Q: What is the target?

A: It is a RelE/ParE family toxin from a type II toxin-antitoxin system of Phenylobacterium.

Q: Here is its sequence: MSWEVRRTRRAEADLVDIWIYIAADSPAAAERVILKLEAAEGRLAEFPEMAPLREDLLPGVRAWAVGDYLIFYRVEPDAVEILRILHGARDLDDLIGG

The binder is an antibody Fv, which starts as: VH: EVQLQQSGAELVRAGSSVKMSCKASGYTFTDYFMNWVKQRPGQGLEWIGYIFPGSGDTKYNEKFKGKTTLTVDKSSSTAYMQLRSLTSEDSAVYFCARIGQKLGSEFMDYWGQGTTLTVSS VL: DIQMTQTTSSLSASLGDRVTISCRASQDTFDDLNWYQQKPDGTVSLLIYYTDKLQSGVPSRFSGSGSGTDYSLTISNLEQEDIATYFCQQDFSPPFTFGGGTKLEIK

Modelled complex:
Amino acid sequence: MSWEVRRTRRAEADLVDIWIYIAADSPAAAERVILKLEAAEGRLAEFPEMAPLREDLLPGVRAWAVGDYLIFYRVEPDAVEILRILHGARDLDDLIGG
Amino acid sequence: EVQLQQSGAELVRAGSSVKMSCKASGYTFTDYFMNWVKQRPGQGLEWIGYIFPGSGDTKYNEKFKGKTTLTVDKSSSTAYMQLRSLTSEDSAVYFCARIGQKLGSEFMDYWGQGTTLTVSS
Amino acid sequence: DIQMTQTTSSLSASLGDRVTISCRASQDTFDDLNWYQQKPDGTVSLLIYYTDKLQSGVPSRFSGSGSGTDYSLTISNLEQEDIATYFCQQDFSPPFTFGGGTKLEIK
Repeated sequence: MSWEVRRTRRAEADLVDIWIYIAADSPAAAERVILKLEAAEGRLAEFPEMAPLREDLLPGVRAWAVGDYLIFYRVEPDAVEILRILHGARDLDDLIGG
Repeated sequence: EVQLQQSGAELVRAGSSVKMSCKASGYTFTDYFMNWVKQRPGQGLEWIGYIFPGSGDTKYNEKFKGKTTLTVDKSSSTAYMQLRSLTSEDSAVYFCARIGQKLGSEFMDYWGQGTTLTVSS
Repeated sequence: DIQMTQTTSSLSASLGDRVTISCRASQDTFDDLNWYQQKPDGTVSLLIYYTDKLQSGVPSRFSGSGSGTDYSLTISNLEQEDIATYFCQQDFSPPFTFGGGTKLEIK
């Protein structure tokens, strides 16, 4: 039983920002990272509860690592809602702040 | 200390079924996927499938669908693998292995000692 | 399915040697490539995960490298305890698949 993947507007912007940052040096490398993140979203939709809860951040929020990035999401009745996609070394304070 | 203790060697007749176990200790059983891997004598390793003990959800290599059933007993922290309609092709060593997760990679960080299955005619 | 190929099935080297074992994937594994060691007694353990990350307790003479479809395991200063079969394995896309293994012997 698979779940739908939904991205918040902020998560969509996060992906654009990731692409822009990497593509400044290599558009091919940027595409590769985006494809890997999208594949991970699909896996989360297959196993919505596989990532650990981060109740310390927000109620019901889970975090999944993909390389240097973290996918933050919540399980909804019919979907996995992608809330943020952040670089673990660069952007962690952004999640804690917001 | 993480340990995976597998059940003992099995000698079974072709056409029958077998159920082997993998008892986990030293960690929170429901937080980690449990993998199963087959190794025929003198050959490489082949992924069978995995189960997430927290939900009971499974994923199988298509090659083993219909042959294999993965289950868990959360109260005893034990994973089980049942093989049915056994043939000589099923004679192998079977490993359970916990899936560790870092950087989005899913690797088998702790392995059981293996269970040898011999299928006789 | 992603096919993993280790073209060298067996390899002989001397103590102290530097040994490199190759692994090729049929398509990009996005650095989701792991290495396992199987000792002669059948015991299997993780050496390297995510291409080049050393598992805790593994000696630093083991290292991994590669990207895309081409990956390598290197053992520097070969020791007697390194007699084993080495398997690569991809975890990017199910079915998770292993290379055929490279058996390392000391001559």

Where do they meet?

A: Numbering runs sequentially along each chain. HC and LC mark the antibody's heavy and light chains, and residues without a prefix are the target's. The site includes helical residues R32, L35, K36, A39, R43 and E46, loop residues F47 and M50, and a strand running from W64 toward G67. The structures are predicted, and every verdict on binding is computed from them rather than measured.

Q: Evaluate F to Y at HC position 52 with D to E at LC position 28: better binder, worse binder, or equivalent?

A: A far worse binder, as predicted. In the starting design, our baseline, HC F52 rests against M50 and LC D28 forms a salt bridge with R32. The changes add only a hydroxyl and a methylene, yet the antibody can no longer be placed reliably. Neither can be blamed alone.

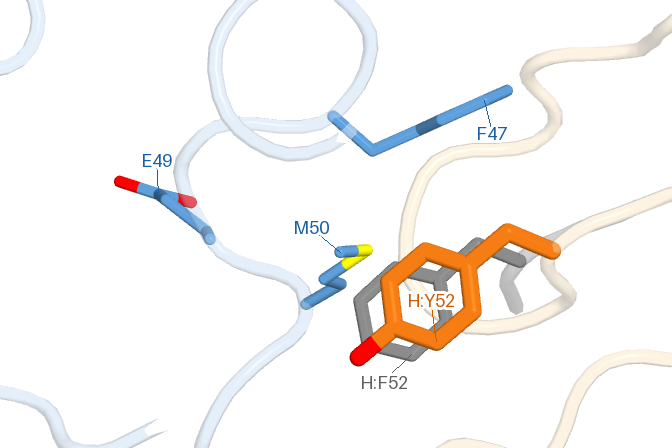
F to Y at HC position 52, with the old side chain gray, the new one orange, and target residues F47, E49 and M50 blue. Only one of the repeated predictions is pictured each time, with dashes for its possible hydrogen bonds; the description keeps to bonds found in a majority of the models.

Q: After Y to H at HC position 32, how well does this binder bind?

A: Probably better than before, by prediction, and this design becomes the baseline. Neither side chain at this CDR-H1 position keeps a steady hold on the target. Elsewhere, HC K59 loses its packing against E46 but retains the salt bridge. The contacts do not explain the gain.

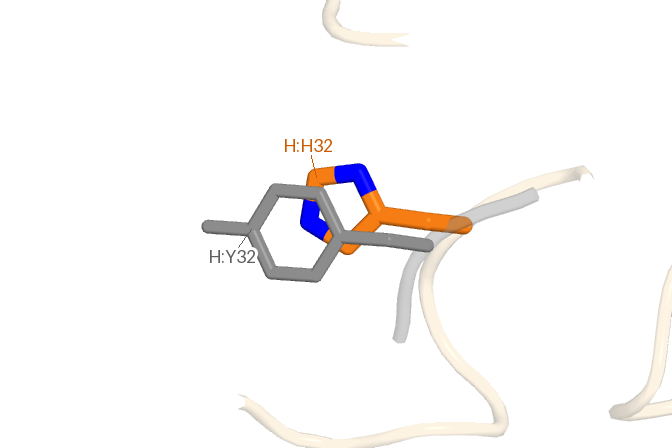
Y to H at HC position 32, with no target residue near enough to draw.

Q: In what direction, if any, would D to V at HC position 57 move binding?

A: Sharply downward, in the prediction. HC D57, in CDR-H2, lies against F47. Valine might seem a natural neighbour for an aromatic ring, but no dependable complex emerges. The aspartate's charge or shape may matter.

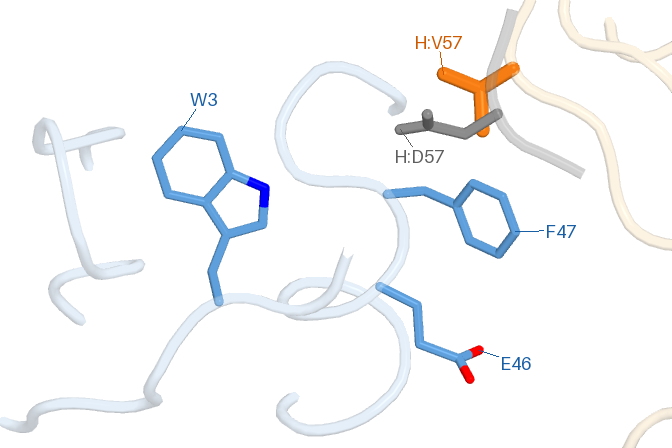
D to V at HC position 57, with target W3, E46 and F47.

Q: Is G to F at HC position 104 better, worse, or equivalent?

A: It is predicted to be far worse. HC G104, in CDR-H3, makes a backbone-to-backbone hydrogen bond with A65 on the target strand. With phenylalanine, the binding arrangement is uncertain. Backbones this close probably leave little room for a side chain.

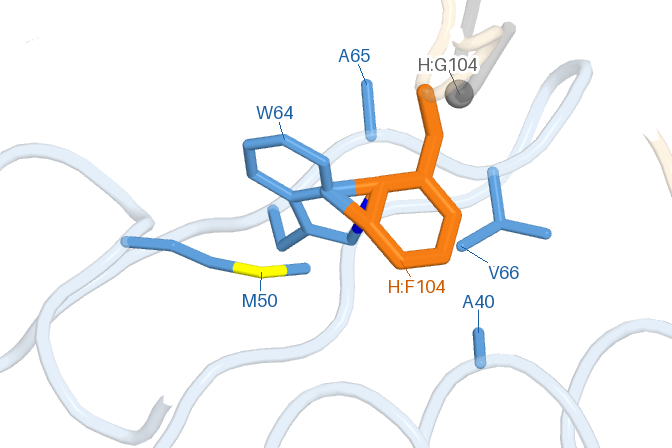
G to F at HC position 104, with target M50, W64, A65 and V66.

Q: How well does it bind after F to W at LC position 30?

A: Much less well, the prediction suggests. LC F30, in CDR-L1, nestles against R32, L35 and K36, and its backbone hydrogen-bonds to K36. Tryptophan yields no trustworthy placement, perhaps because the larger ring fits this helical surface poorly.

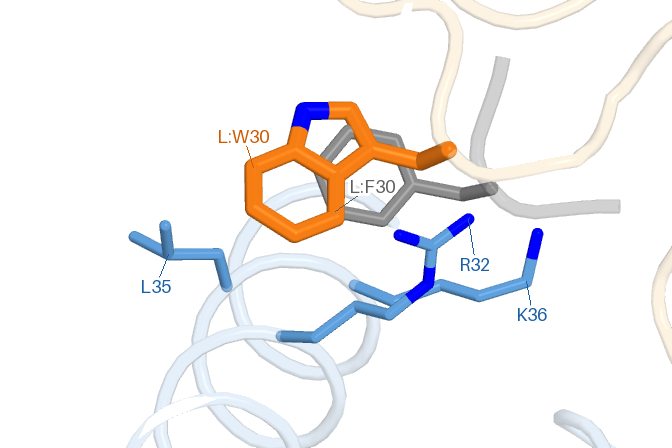
F to W at LC position 30, with target R32, L35 and K36.

Q: Which way would G to N at HC position 104 with F to Q at LC position 30 move binding?

A: Steeply downward, as modelled, with no settled complex. Asparagine adds bulk where glycine pairs with A65, and glutamine puts a polar amide where a ring covers L35 and its neighbours. Either change could be responsible.

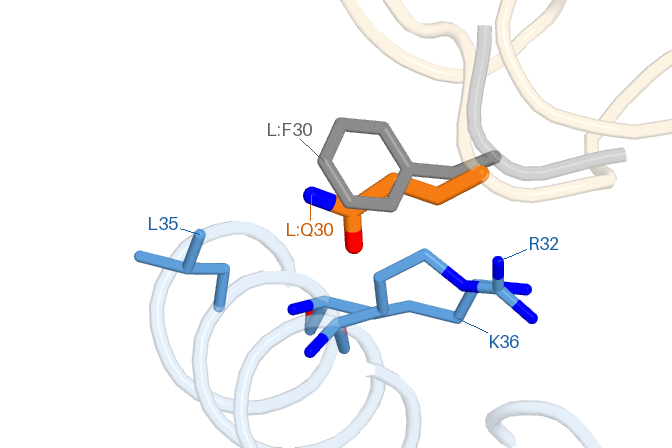
F to Q at LC position 30, with target R32, L35 and K36.

Q: Evaluate Y to E at HC position 50 with K to Y at HC position 59.

A: A better binder by prediction, so both CDR-H2 changes join HC H32 in the baseline. HC Y50 touches R43 and F47 and hydrogen-bonds to R43, whereas glutamate meets that arginine with a full negative charge in a salt bridge. HC position 59 trades its salt bridge with E46 for ring contact with F47, and LC F96 gains contact with R43. This design alone cannot say which change helps.

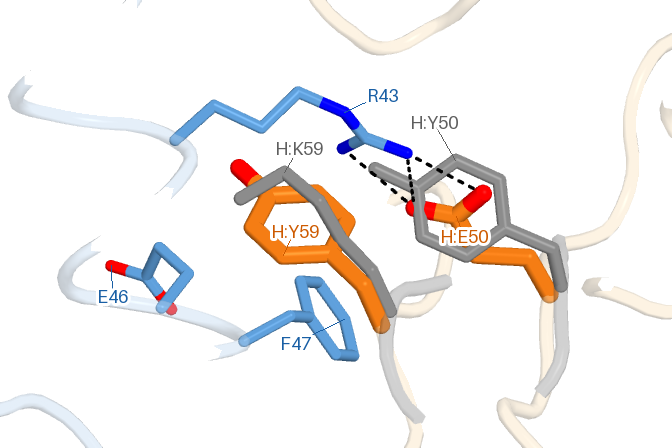
Y to E at HC position 50 and K to Y at HC position 59, with target R43, E46 and F47.

Q: After P to W at LC position 94, how well does it bind?

A: It is expected to bind far less well. LC P94 has no lasting target contact, yet with tryptophan the antibody finds no convincing position. Proline may shape CDR-L3, or tryptophan may crowd the interface; the contacts leave this open.

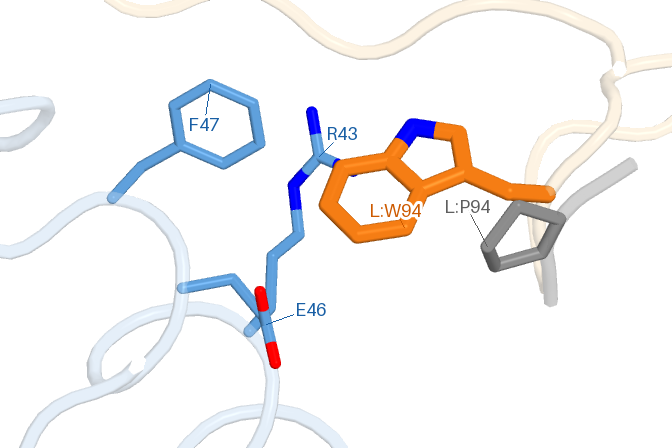
P to W at LC position 94, with target R43, E46 and F47.

Q: Where would F to V at LC position 92 with F to D at LC position 96 take binding?

A: Far downward, as computed. In the baseline these CDR-L3 rings lean on A39 and R43, respectively. Aspartate could in principle pair with R43, but no reliable structure supports that. Lost aromatic packing is a plausible cause, at either position or both.

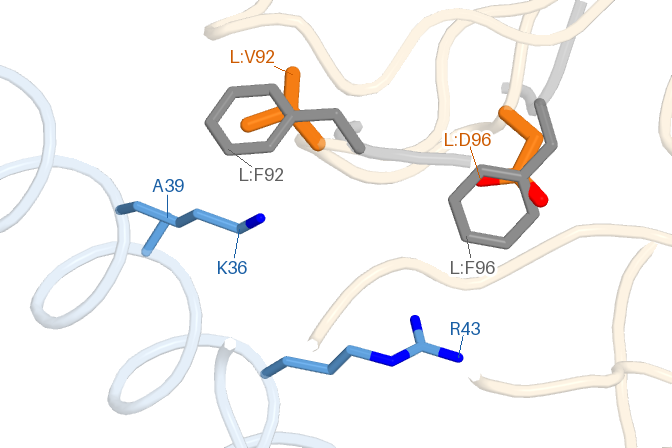
F to V at LC position 92 and F to D at LC position 96, with target K36, A39 and R43.

Q: Evaluate D to I at LC position 28 with D to T at LC position 31.

A: A far worse binder in the prediction, with its placement unresolved. Both aspartates form salt bridges with R32, and neither replacement is charged. That suggests R32 needs acidic partners in CDR-L1.

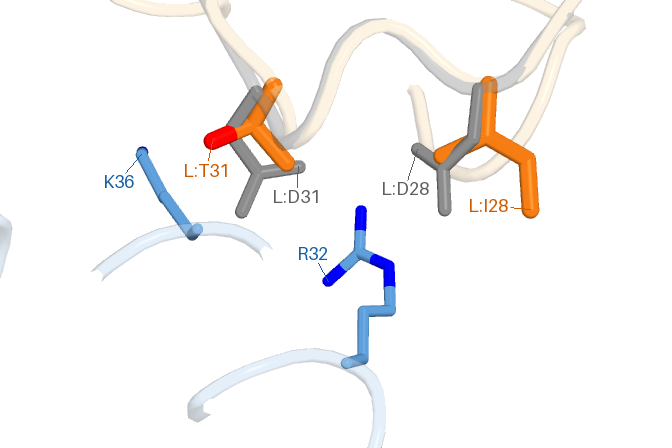
D to I at LC position 28 and D to T at LC position 31, overlaid on the earlier design's pose, with target R32 and K36.

Q: How well does it bind after D to W at HC position 57?

A: Probably far less well, going by the prediction. The aspartate's contact with F47 gives way to no clear binding mode. Both a small and a large hydrophobic replacement fare badly, which hints that this position prefers something short and polar.

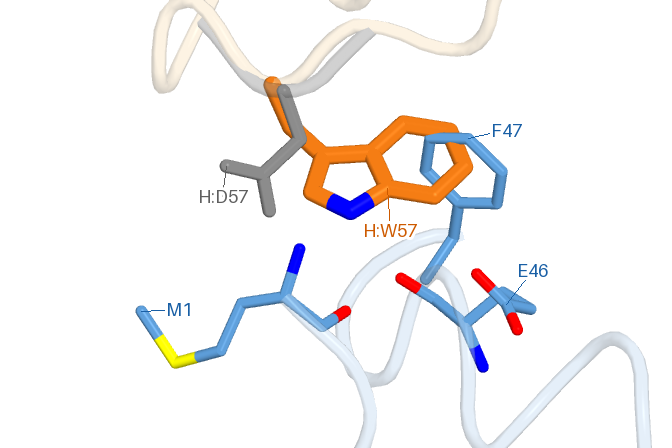
D to W at HC position 57, overlaid on the earlier design's pose, with target M1, E46 and F47.

Q: In what direction would E to Y at HC position 50 move binding?

A: Downward, as modelled. The salt bridge with R43 goes, and the restored tyrosine instead touches W64 and hydrogen-bonds to the backbone of target M50. The antibody shifts: HC F33 leaves F47 and M50 for target P52, while HC F52 leaves M50 for P52 and R54. The glutamate seems to help anchor the baseline's position.

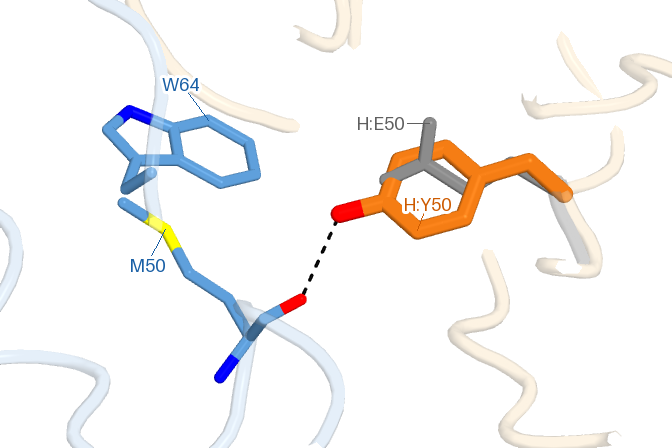
E to Y at HC position 50, with the old binder overlaid on the new pose, beside target M50 and W64.

Q: Is Y to K at HC position 59 better, worse, or equivalent?

A: Far better, by prediction, and this is the new baseline. Tyrosine only lies against F47, whereas lysine runs alongside both E46 and F47 and restores the salt bridge with E46. Its hydrocarbon stem and charged tip appear to suit that mixed patch. This also credits the earlier paired gain to HC E50, which stays.

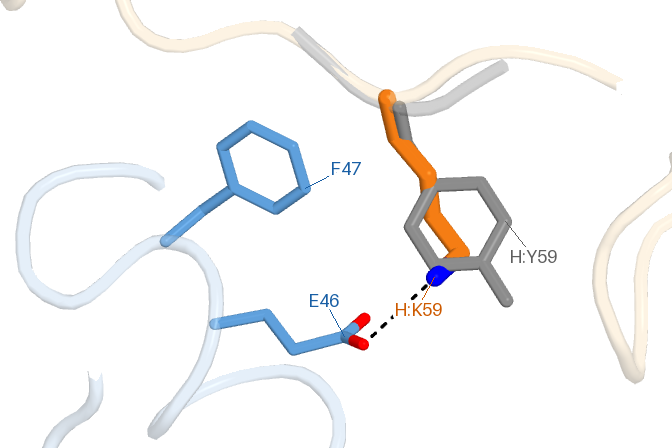
Y to K at HC position 59, with target E46 and F47.

Q: After F to Y at HC position 52 with F to L at LC position 30, how well does it bind?

A: Far less well, the prediction says. Tyrosine keeps the contacts with F47, E49 and M50 and adds a hydrogen bond to the E49 backbone. Leucine keeps those with R32, L35 and K36. LC Y50 gains packing against K36, while HC E106 loses contact with W64. These modest differences do not explain so large a drop.

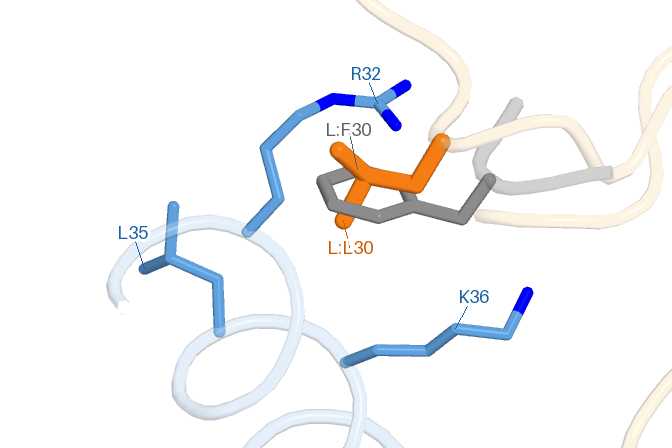
F to L at LC position 30, with target R32, L35 and K36.

Q: Which way would F to W at LC position 30 with D to W at LC position 31 move binding?

A: Strongly downward, as computed, leaving no credible arrangement. The design enlarges the ring beside L35 and K36 and removes a salt-bridge partner of R32. Since LC W30 already fares badly alone, the cost of replacing LC D31 is unclear.

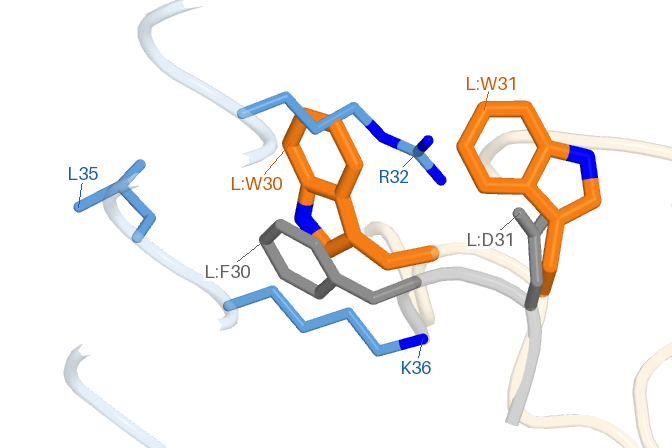
F to W at LC position 30 and D to W at LC position 31, overlaid on the earlier design's pose, with target R32, L35 and K36.

Q: Evaluate G to R at HC position 54.

A: About equivalent in predicted binding, so the baseline keeps glycine. That CDR-H2 residue only grazes E49. Arginine ends up near R62, another positive charge, with little apparent cost, perhaps because it sits at the rim of the interface.

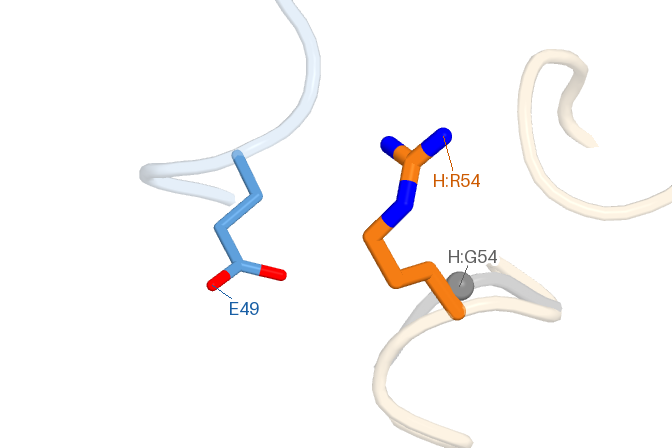
G to R at HC position 54, with target E49.

Q: How well does it bind after G to D at HC position 104?

A: Much less well, as predicted. Aspartate gains a salt bridge with K36, contact with V66 and a hydrogen bond to the G67 backbone. However, glycine's backbone bond with A65 disappears, as does that between HC L103 and G67, and HC E106 loses its packing against R43 and W64. New side-chain contacts apparently cannot make up for the disturbed fit of CDR-H3.

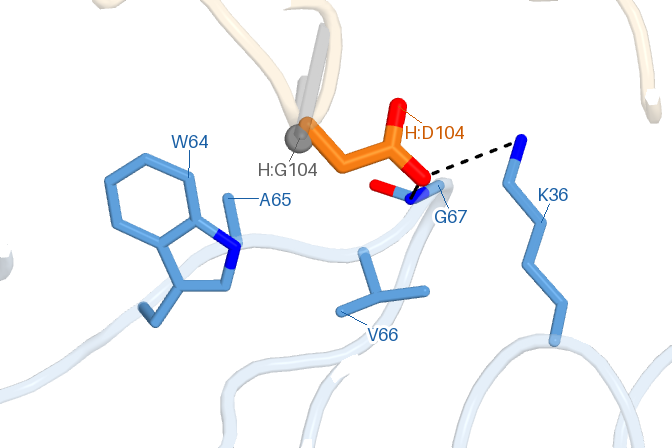
G to D at HC position 104, with target K36, W64, A65, V66 and G67.

Q: In what direction would D to G at LC position 28 move binding?

A: Far downward in the prediction, with no well-defined complex. Glycine cannot form the aspartate's salt bridge with R32 and may also loosen CDR-L1. This change comes alone, so LC D28 appears to matter even with LC D31 present.

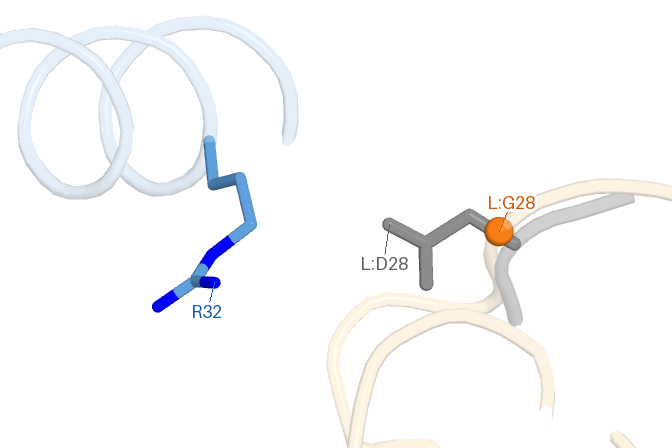
D to G at LC position 28, with target R32.

Q: Which design comes out best overall?

A: The one carrying Y to H at HC position 32 and Y to E at HC position 50, with HC K59 as at the start. It is predicted to bind far better than the starting design, and its interface is modelled with confidence.

Its sequence is: VH: EVQLQQSGAELVRAGSSVKMSCKASGYTFTDHFMNWVKQRPGQGLEWIGEIFPGSGDTKYNEKFKGKTTLTVDKSSSTAYMQLRSLTSEDSAVYFCARIGQKLGSEFMDYWGQGTTLTVSS VL: DIQMTQTTSSLSASLGDRVTISCRASQDTFDDLNWYQQKPDGTVSLLIYYTDKLQSGVPSRFSGSGSGTDYSLTISNLEQEDIATYFCQQDFSPPFTFGGGTKLEIK

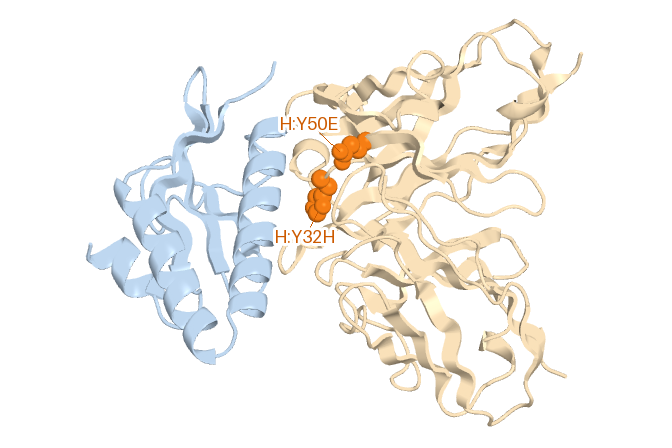
The whole final complex, with the target pale blue, the binder pale orange, and side chains that differ from the start as orange spheres.

Q: So what does this target want from a binder?

A: The predictions favor complementary charges along the helical face: LC D28 and LC D31 at R32, LC D32 at K36, HC E50 and HC E106 at R43, and HC K59 at E46. Of these, single changes support LC D28, HC E50 and HC K59.

The favored design also lays phenylalanines over the surface, with HC F33 and HC F52 on F47 and M50, LC F30 by L35, LC F92 on A39 and LC F96 on R43. Glycine at HC position 104 appears to let CDR-H3 pair with the backbone at A65 and G67. HC H32, HC D57 and LC P94 are preferred for less clear reasons.

The predictions argue against adding a side chain at HC position 104, putting hydrophobic residues at HC position 57, using tryptophan at LC position 30 or 94, and stripping the acidic residues that face R32.